The target is a MarR-family transcriptional regulator from Actinomycetes, possibly a single domain of it. The site is a largely helical surface where hydrophobic side chains lie among charged ones, and the binder is a 65-residue miniprotein that presents two helices to it.

Target sequence: MAESAQPGDSPGFLPNQAVLALNGAQDRALAPLGVTGAQWTVIYLLHEERARTVNDLARALGTDSGATSRLVGRLVDKGLVVRDGEPGATRRTPLALSAEARQRYPRMRATVAATLAGLTEGIPARSLVQLGDTLKTIIDNAGRPSTAAGEQETRP

Starting design: MSEEERKKMILLKLEIMEAAVQDAIEMLKEQAKNTNDPKEKKALEKKIKHLKPLLKAIQKMKASL

The predicted pose of the binder on its target:
Amino acid sequence: MAESAQPGDSPGFLPNQAVLALNGAQDRALAPLGVTGAQWTVIYLLHEERARTVNDLARALGTDSGATSRLVGRLVDKGLVVRDGEPGATRRTPLALSAEARQRYPRMRATVAATLAGLTEGIPARSLVQLGDTLKTIIDNAGRPSTAAGEQETRP
Amino acid sequence: MSEEERKKMILLKLEIMEAAVQDAIEMLKEQAKNTNDPKEKKALEKKIKHLKPLLKAIQKMKASL
Repeated sequence: MAESAQPGDSPGFLPNQAVLALNGAQDRALAPLGVTGAQWTVIYLLHEERARTVNDLARALGTDSGATSRLVGRLVDKGLVVRDGEPGATRRTPLALSAEARQRYPRMRATVAATLAGLTEGIPARSLVQLGDTLKTIIDNAGRPSTAAGEQETRP
Repeated sequence: MSEEERKKMILLKLEIMEAAVQDAIEMLKEQAKNTNDPKEKKALEKKIKHLKPLLKAIQKMKASL
């Protein structure tokens, strides 16, 4: 049995592993409803009218427009999202949830909450807040204006 | 990604989580109100009790942005 030696001692290793675990758990929990966690987030944004186009979604998610477009395309293929306009999709074409997606939405939302509750079971609220504050501090340090895009600080 | 864009993304994620947990609490309350089985009712109420600290933590994290 081999244990991973560090690089895992960096402050980024366990947070990354936690994200992977959380995303995997959400994907597994949402699979019976026909969506991934990423697809659920798109459905949420459209349902709540926080986004209306691929460009809006990419901006809200902080993700690449191309990747966002492919994610939306899969939802269109599944009949969960519809384009509200002429064929020849653009990243500015309005999007809407289908009736099917709107009908499934409450169950998707409940599933996400149940999974999150399970992943955080036994963790006091204060500890979760402290974790969030710590992670926000790391993010703020990494985003300092004099840091060129793509460079990493070796310590905070 | 700018600092403002990153903060907006974090806030969005927290809002999604908050809404989902609030929904789950409401669904469990409705189930508990509609069940005939006292053991099931008690189990549902226990689940609600575990979700409330999670909701509070999410709300505090939002407020600290």

All structures here, and all judgments of whether a swap helps binding, come from computation rather than measurement. Swapped residues belong to the binder, and each candidate is built on and compared with the best design so far.

The first candidate combines Asp23Ile and Ala24Leu, which the model says probably impair recognition of the target. Asp23 forms a salt bridge with the target's Arg109, while Ala24 only grazes its Ala113. Isoleucine cannot pair with a charge and leucine needs more room, but the candidate has no reliable pose, and either swap could be responsible.

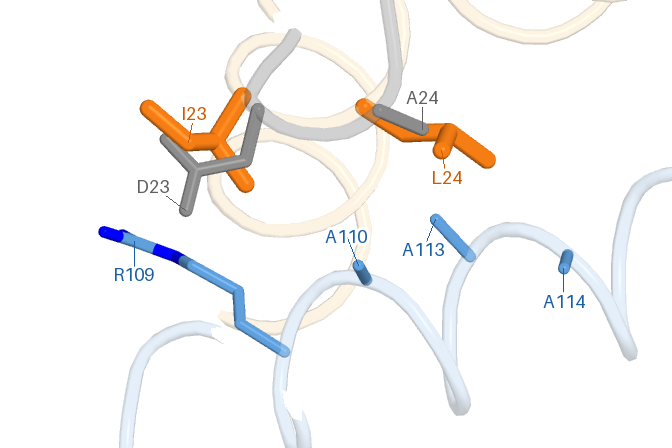
Asp23Ile and Ala24Leu near the target's Arg109 and Ala113, with old side chains gray, new ones orange and target residues blue. Each close-up shows one of several predicted models, with close polar atoms joined by dashes; the description keeps to bonds found in a majority of the models.

Taken on its own, Glu15Arg appears to disfavor predicted binding. Glu15, on the first helix, forms a salt bridge with Arg50 in a target loop. The new pose is uncertain, but replacing that attraction with two facing positive charges is a plausible cause.

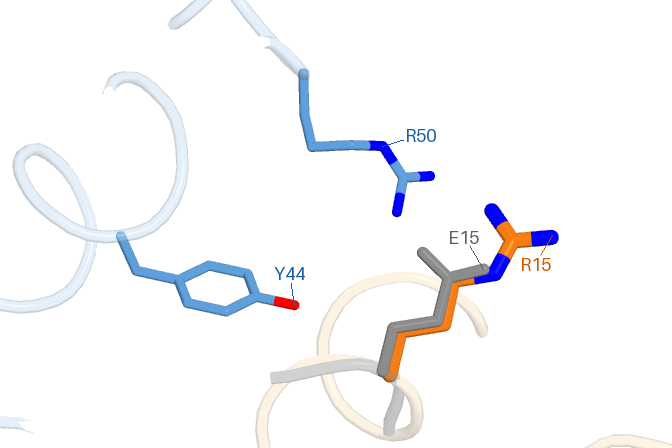
Glu15Arg with the target's Tyr44 and Arg50.

Met61Ala is predicted to make the binder less sticky toward the target. Met61, on the second helix, rests against the target's Val129. The model cannot place this variant with confidence; alanine is presumably too short to cover the same hydrophobic surface.

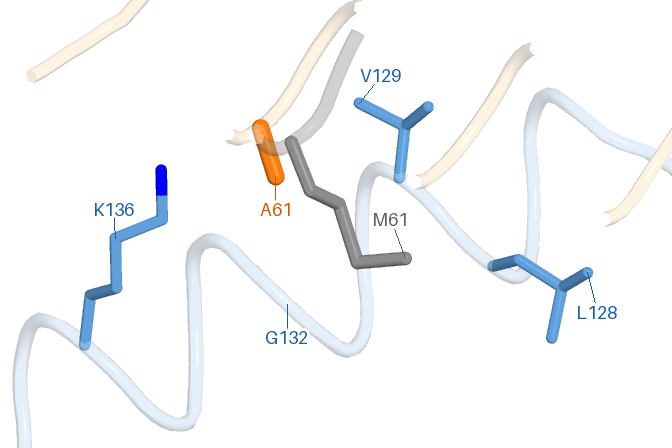
Met61Ala with the target's Leu128, Val129 and Gly132.

With Met17Tyr, computed target engagement improves. Methionine at this first-helix position lies against the target's Leu116, whereas tyrosine reaches Val112 as well. The broad ring seems to cover this patch better, even though the binder's Met27 and Leu51 lose their packing on the target's Ala110 and Ala117. Tyr17 is carried forward.

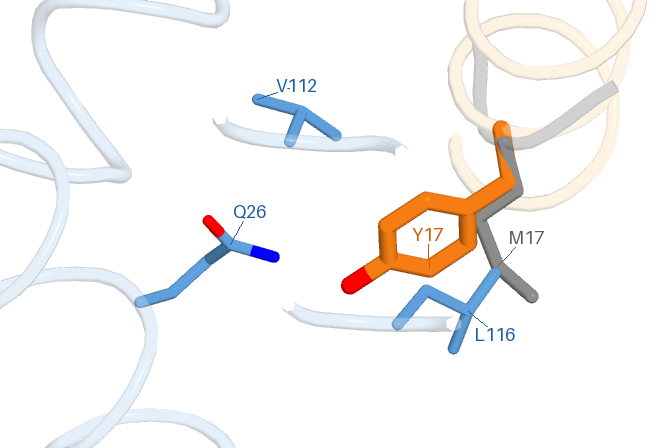
Met17Tyr with the target's Gln26, Val112 and Leu116.

For predicted binding, Pro53Leu together with Ala57Ser is harmful. On the second helix, Pro53 brushes the target's Ala125, and Ala57 nestles against Ala125 and Leu128. A serine hydroxyl may suit that nonpolar spot poorly, but no dependable pose emerges and the two effects cannot be separated.

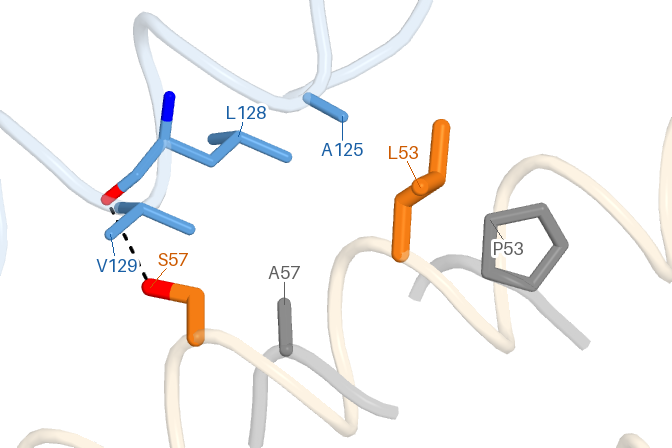
Pro53Leu and Ala57Ser with the target's Ala125, Leu128 and Val129.

Leu12Ile likely gives a looser binder in the model. Leucine packs against the target's Leu45, while isoleucine meets Ala60 instead. Elsewhere, the binder's Leu51 regains the target's Ala117 and its Ala57 loses Ala125. The two isomers are similarly hydrophobic, so side-chain shape probably matters here.

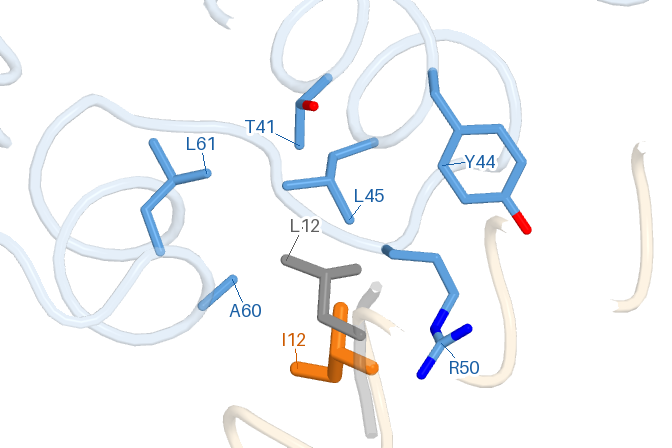
Leu12Ile with the target's Leu45, Ala60 and neighboring residues.

Per the model, Asp23Arg with Met61Ala probably impairs recognition severely. The first swap puts a positive charge where Asp23 pairs with the target's Arg109, and the second shortens a methionine that now leans on its Leu128. The pose is unresolved. Met61Ala alone cost less, which hints at added repulsion from Arg23, although that test preceded Tyr17.

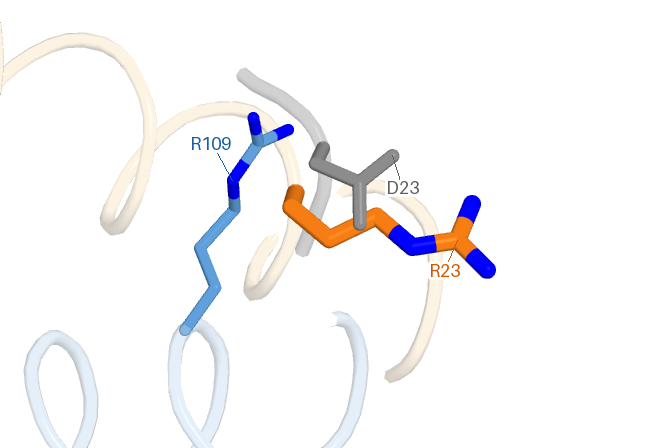
Asp23Arg with the target's Arg109.

By itself, Leu12Lys appears to disfavor modelled binding strongly. It replaces the leucine on the target's Leu45 with a charged side chain, and no trustworthy pose results. Burying lysine in a hydrophobic spot near the target's Arg50 would be expected to cost more than isoleucine's change of shape.

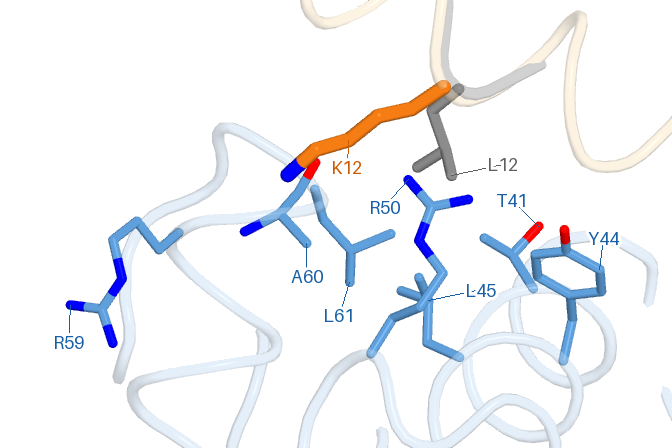
Leu12Lys, laid onto the earlier design's pose, with the target's Leu45, Arg50 and Ala60.

Ser64Tyr leaves the binder less sticky in the prediction. Ser64, near the end of the second helix, makes only glancing contact with the target's Asp133 and Lys136. The variant is not placed reliably, and those slight contacts do not explain the loss.

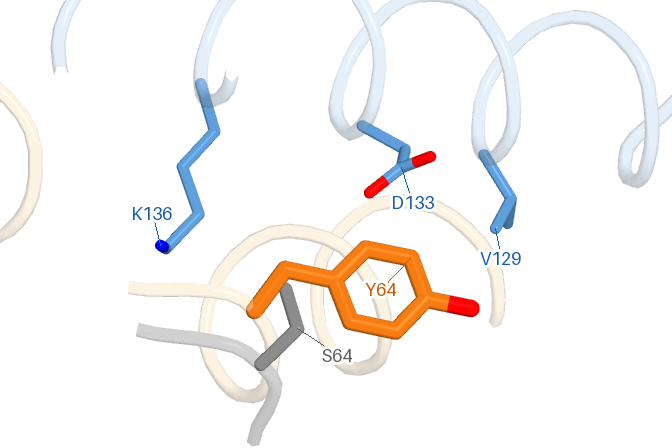
Ser64Tyr with the target's Val129, Asp133 and Lys136.

With Leu54Asn and Lys60Arg, computed engagement falls sharply. Leu54 sits against the target's Leu116, Ala117 and Thr120, and Lys60 lies along its Val129. Putting a polar amide on a mostly nonpolar patch looks more disruptive than exchanging positive residues, but neither swap is tested alone and the pose is uncertain.

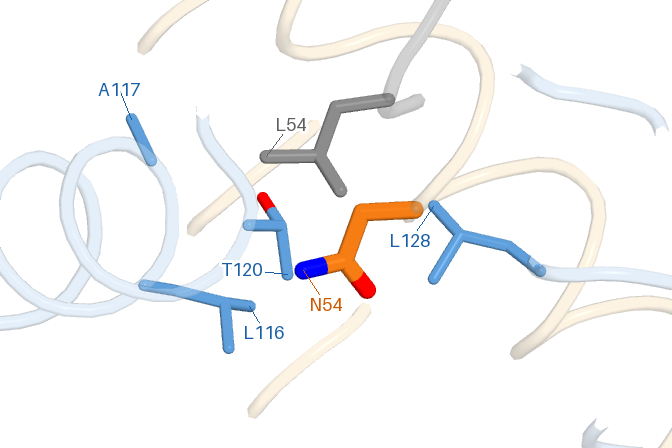
Leu54Asn with the target's Leu116, Ala117 and Thr120.

Tyr17Leu is very harmful to predicted binding. It removes the ring spanning the target's Val112 and Leu116, and the model no longer settles on a pose. Since leucine and methionine both trail tyrosine, this position seems to need reach or a flat face as well as hydrophobicity.

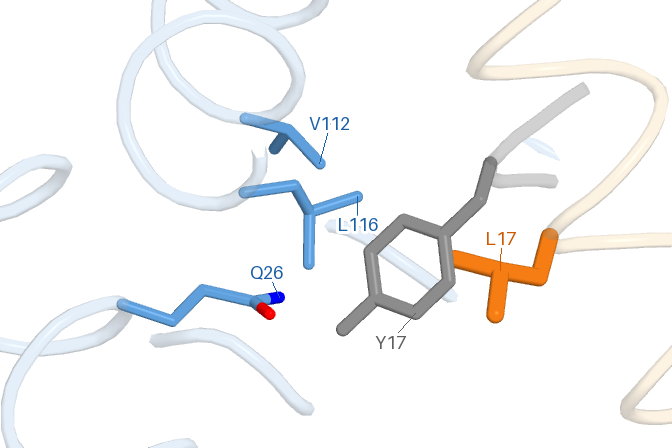
Tyr17Leu with the target's Gln26, Val112 and Leu116.

Leu65Val is predicted to bind about on par with the best design so far. Either side chain at the binder's tip just skims the target's Lys136, so little seems to depend on it. The binder's Met61 picks up contact with the target's Val129, to no evident benefit, and Leu65 stays.

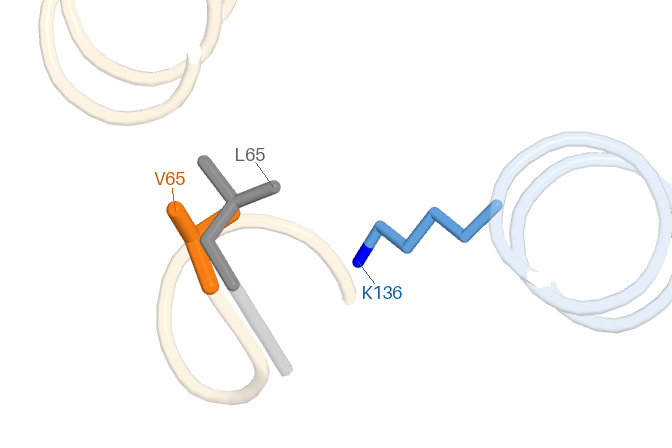
Leu65Val with the target's Lys136.

According to the model, Ala19Asp with Pro53Ala probably enhances recognition greatly. Ala19 hardly reaches the target's Tyr44 and Arg109, whereas Asp19 packs on Tyr44 and forms a salt bridge with Arg109, despite the like charge of the target's Glu48 nearby. Ala53 grazes the target's Ala125 as proline did, but may allow a more regular helix. On that helix, His50 now packs against and hydrogen-bonds to the target's Thr120, and Ser64 gains a backbone hydrogen bond with its Lys136. Either swap could drive the gain, and both are kept.

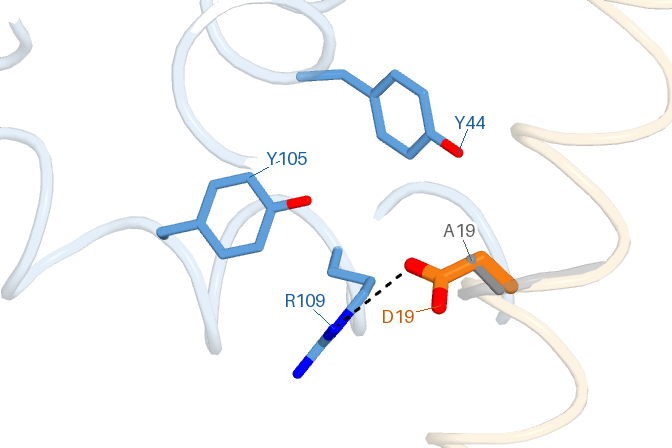
Ala19Asp with the target's Tyr44, Tyr105 and Arg109.

Together, Leu12Phe and Leu54Phe appear to disfavor computed binding heavily. The leucines rest on the target's Leu45 and Leu116, respectively. Phenylalanine keeps both positions hydrophobic, so its bulk may be the problem at one or both, though there is no convincing pose to check.

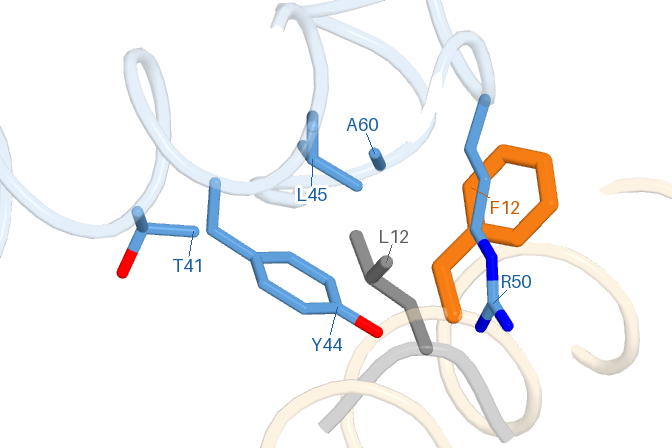
Leu12Phe with the target's Leu45, Ala60 and surrounding residues.

Val21Asp is expected to make the binder far less sticky. Val21, on the first helix, lightly touches the target's Ala113 and Leu116, and aspartate retains only the Ala113 contact. Stranding a charge beside nonpolar residues probably outweighs the backbone hydrogen bond that the binder's Asp19 gains with the target's Arg109.

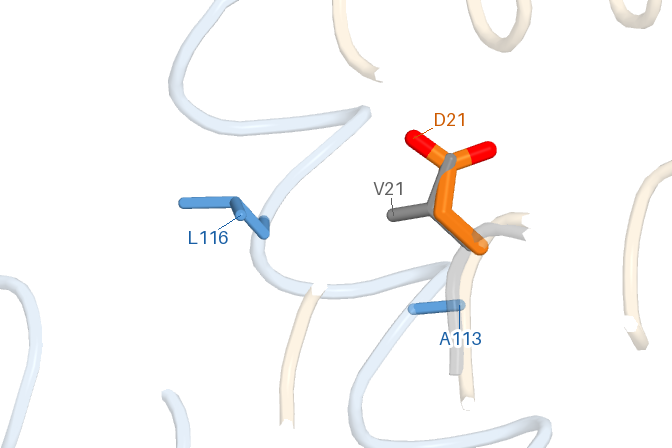
Val21Asp with the target's Ala113 and Leu116.

With Asp23Ala and Leu51Tyr, predicted engagement improves. Ala23 still packs on the target's Arg109 but gives up the salt bridge, perhaps affordably now that Asp19 supplies one. Tyr51 lies against the target's Ala113 and Ala117, which leucine scarcely reached; their small side chains plausibly leave room for a ring. The binder's Val21 and Leu54 also settle onto Ala113 and Ala117, respectively. The credit cannot be divided, and both swaps are carried forward.

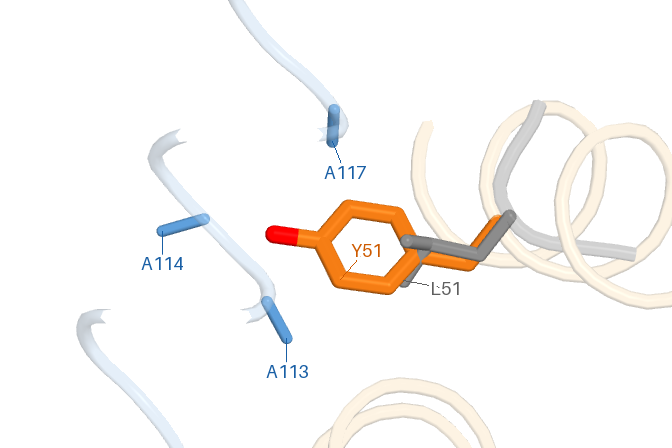
Leu51Tyr with the target's Ala113, Ala114 and Ala117.

For modelled binding, Arg6Leu is essentially inconsequential. Both side chains, early in the first helix, pack against the target's Ile139, suggesting that this contact uses arginine's hydrocarbon stem rather than its charge. Arg6 is retained.

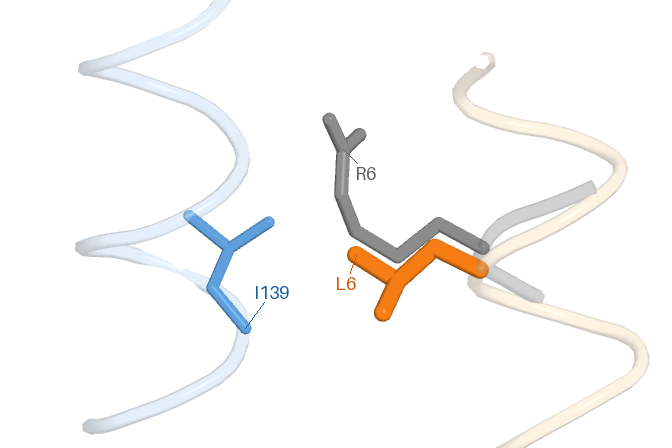
Arg6Leu with the target's Ile139.

The best design overall carries Met17Tyr, Ala19Asp, Asp23Ala, Leu51Tyr and Pro53Ala. It is predicted to bind far better than the starting design, with a confidently modelled interface.

Final design: MSEEERKKMILLKLEIYEDAVQAAIEMLKEQAKNTNDPKEKKALEKKIKHYKALLKAIQKMKASL

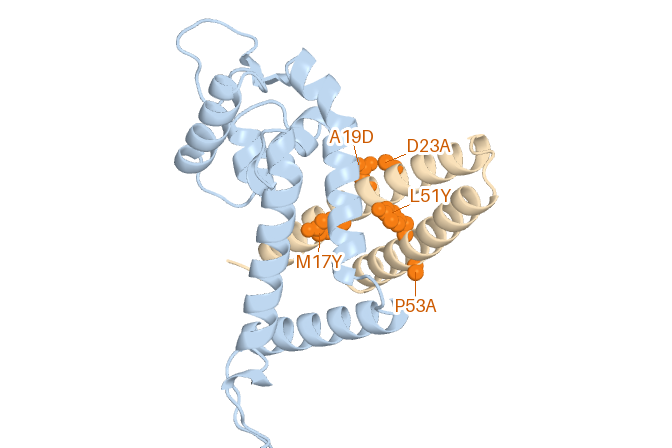
The final complex, with the target pale blue, the binder pale orange and side chains that differ from the start as orange spheres.

The predictions favor a binder that covers the target's hydrophobic helical surfaces closely and answers its arginines with acidic side chains. On the first helix, that means leucine at 12 against the target's Leu45, tyrosine at 17 across Val112 and Leu116, and a nonpolar residue at 21 beside Ala113. Glu15 pairs with the target's Arg50, and an aspartate pairs with Arg109, from position 19 in the best design. Ile16 and Ala20 also pack into the interface, though neither is varied.

On the second helix, the favored arrangement has Tyr51 over the target's Ala113 and Ala117, Leu54 on Leu116, and a long hydrophobic side chain at 61, with alanines at 53 and 57. The evidence for 51, 53, 54 and 57, as for 19 and 23, comes only from paired swaps. Positions 6 and 65 tolerate the alternatives tried. The predictions argue against positive charges facing Arg50 or Arg109, charges at 12 or 21, and tyrosine at 64. They also caution against treating hydrophobic residues as interchangeable, since shape and size appear to matter at 12, 17 and 61.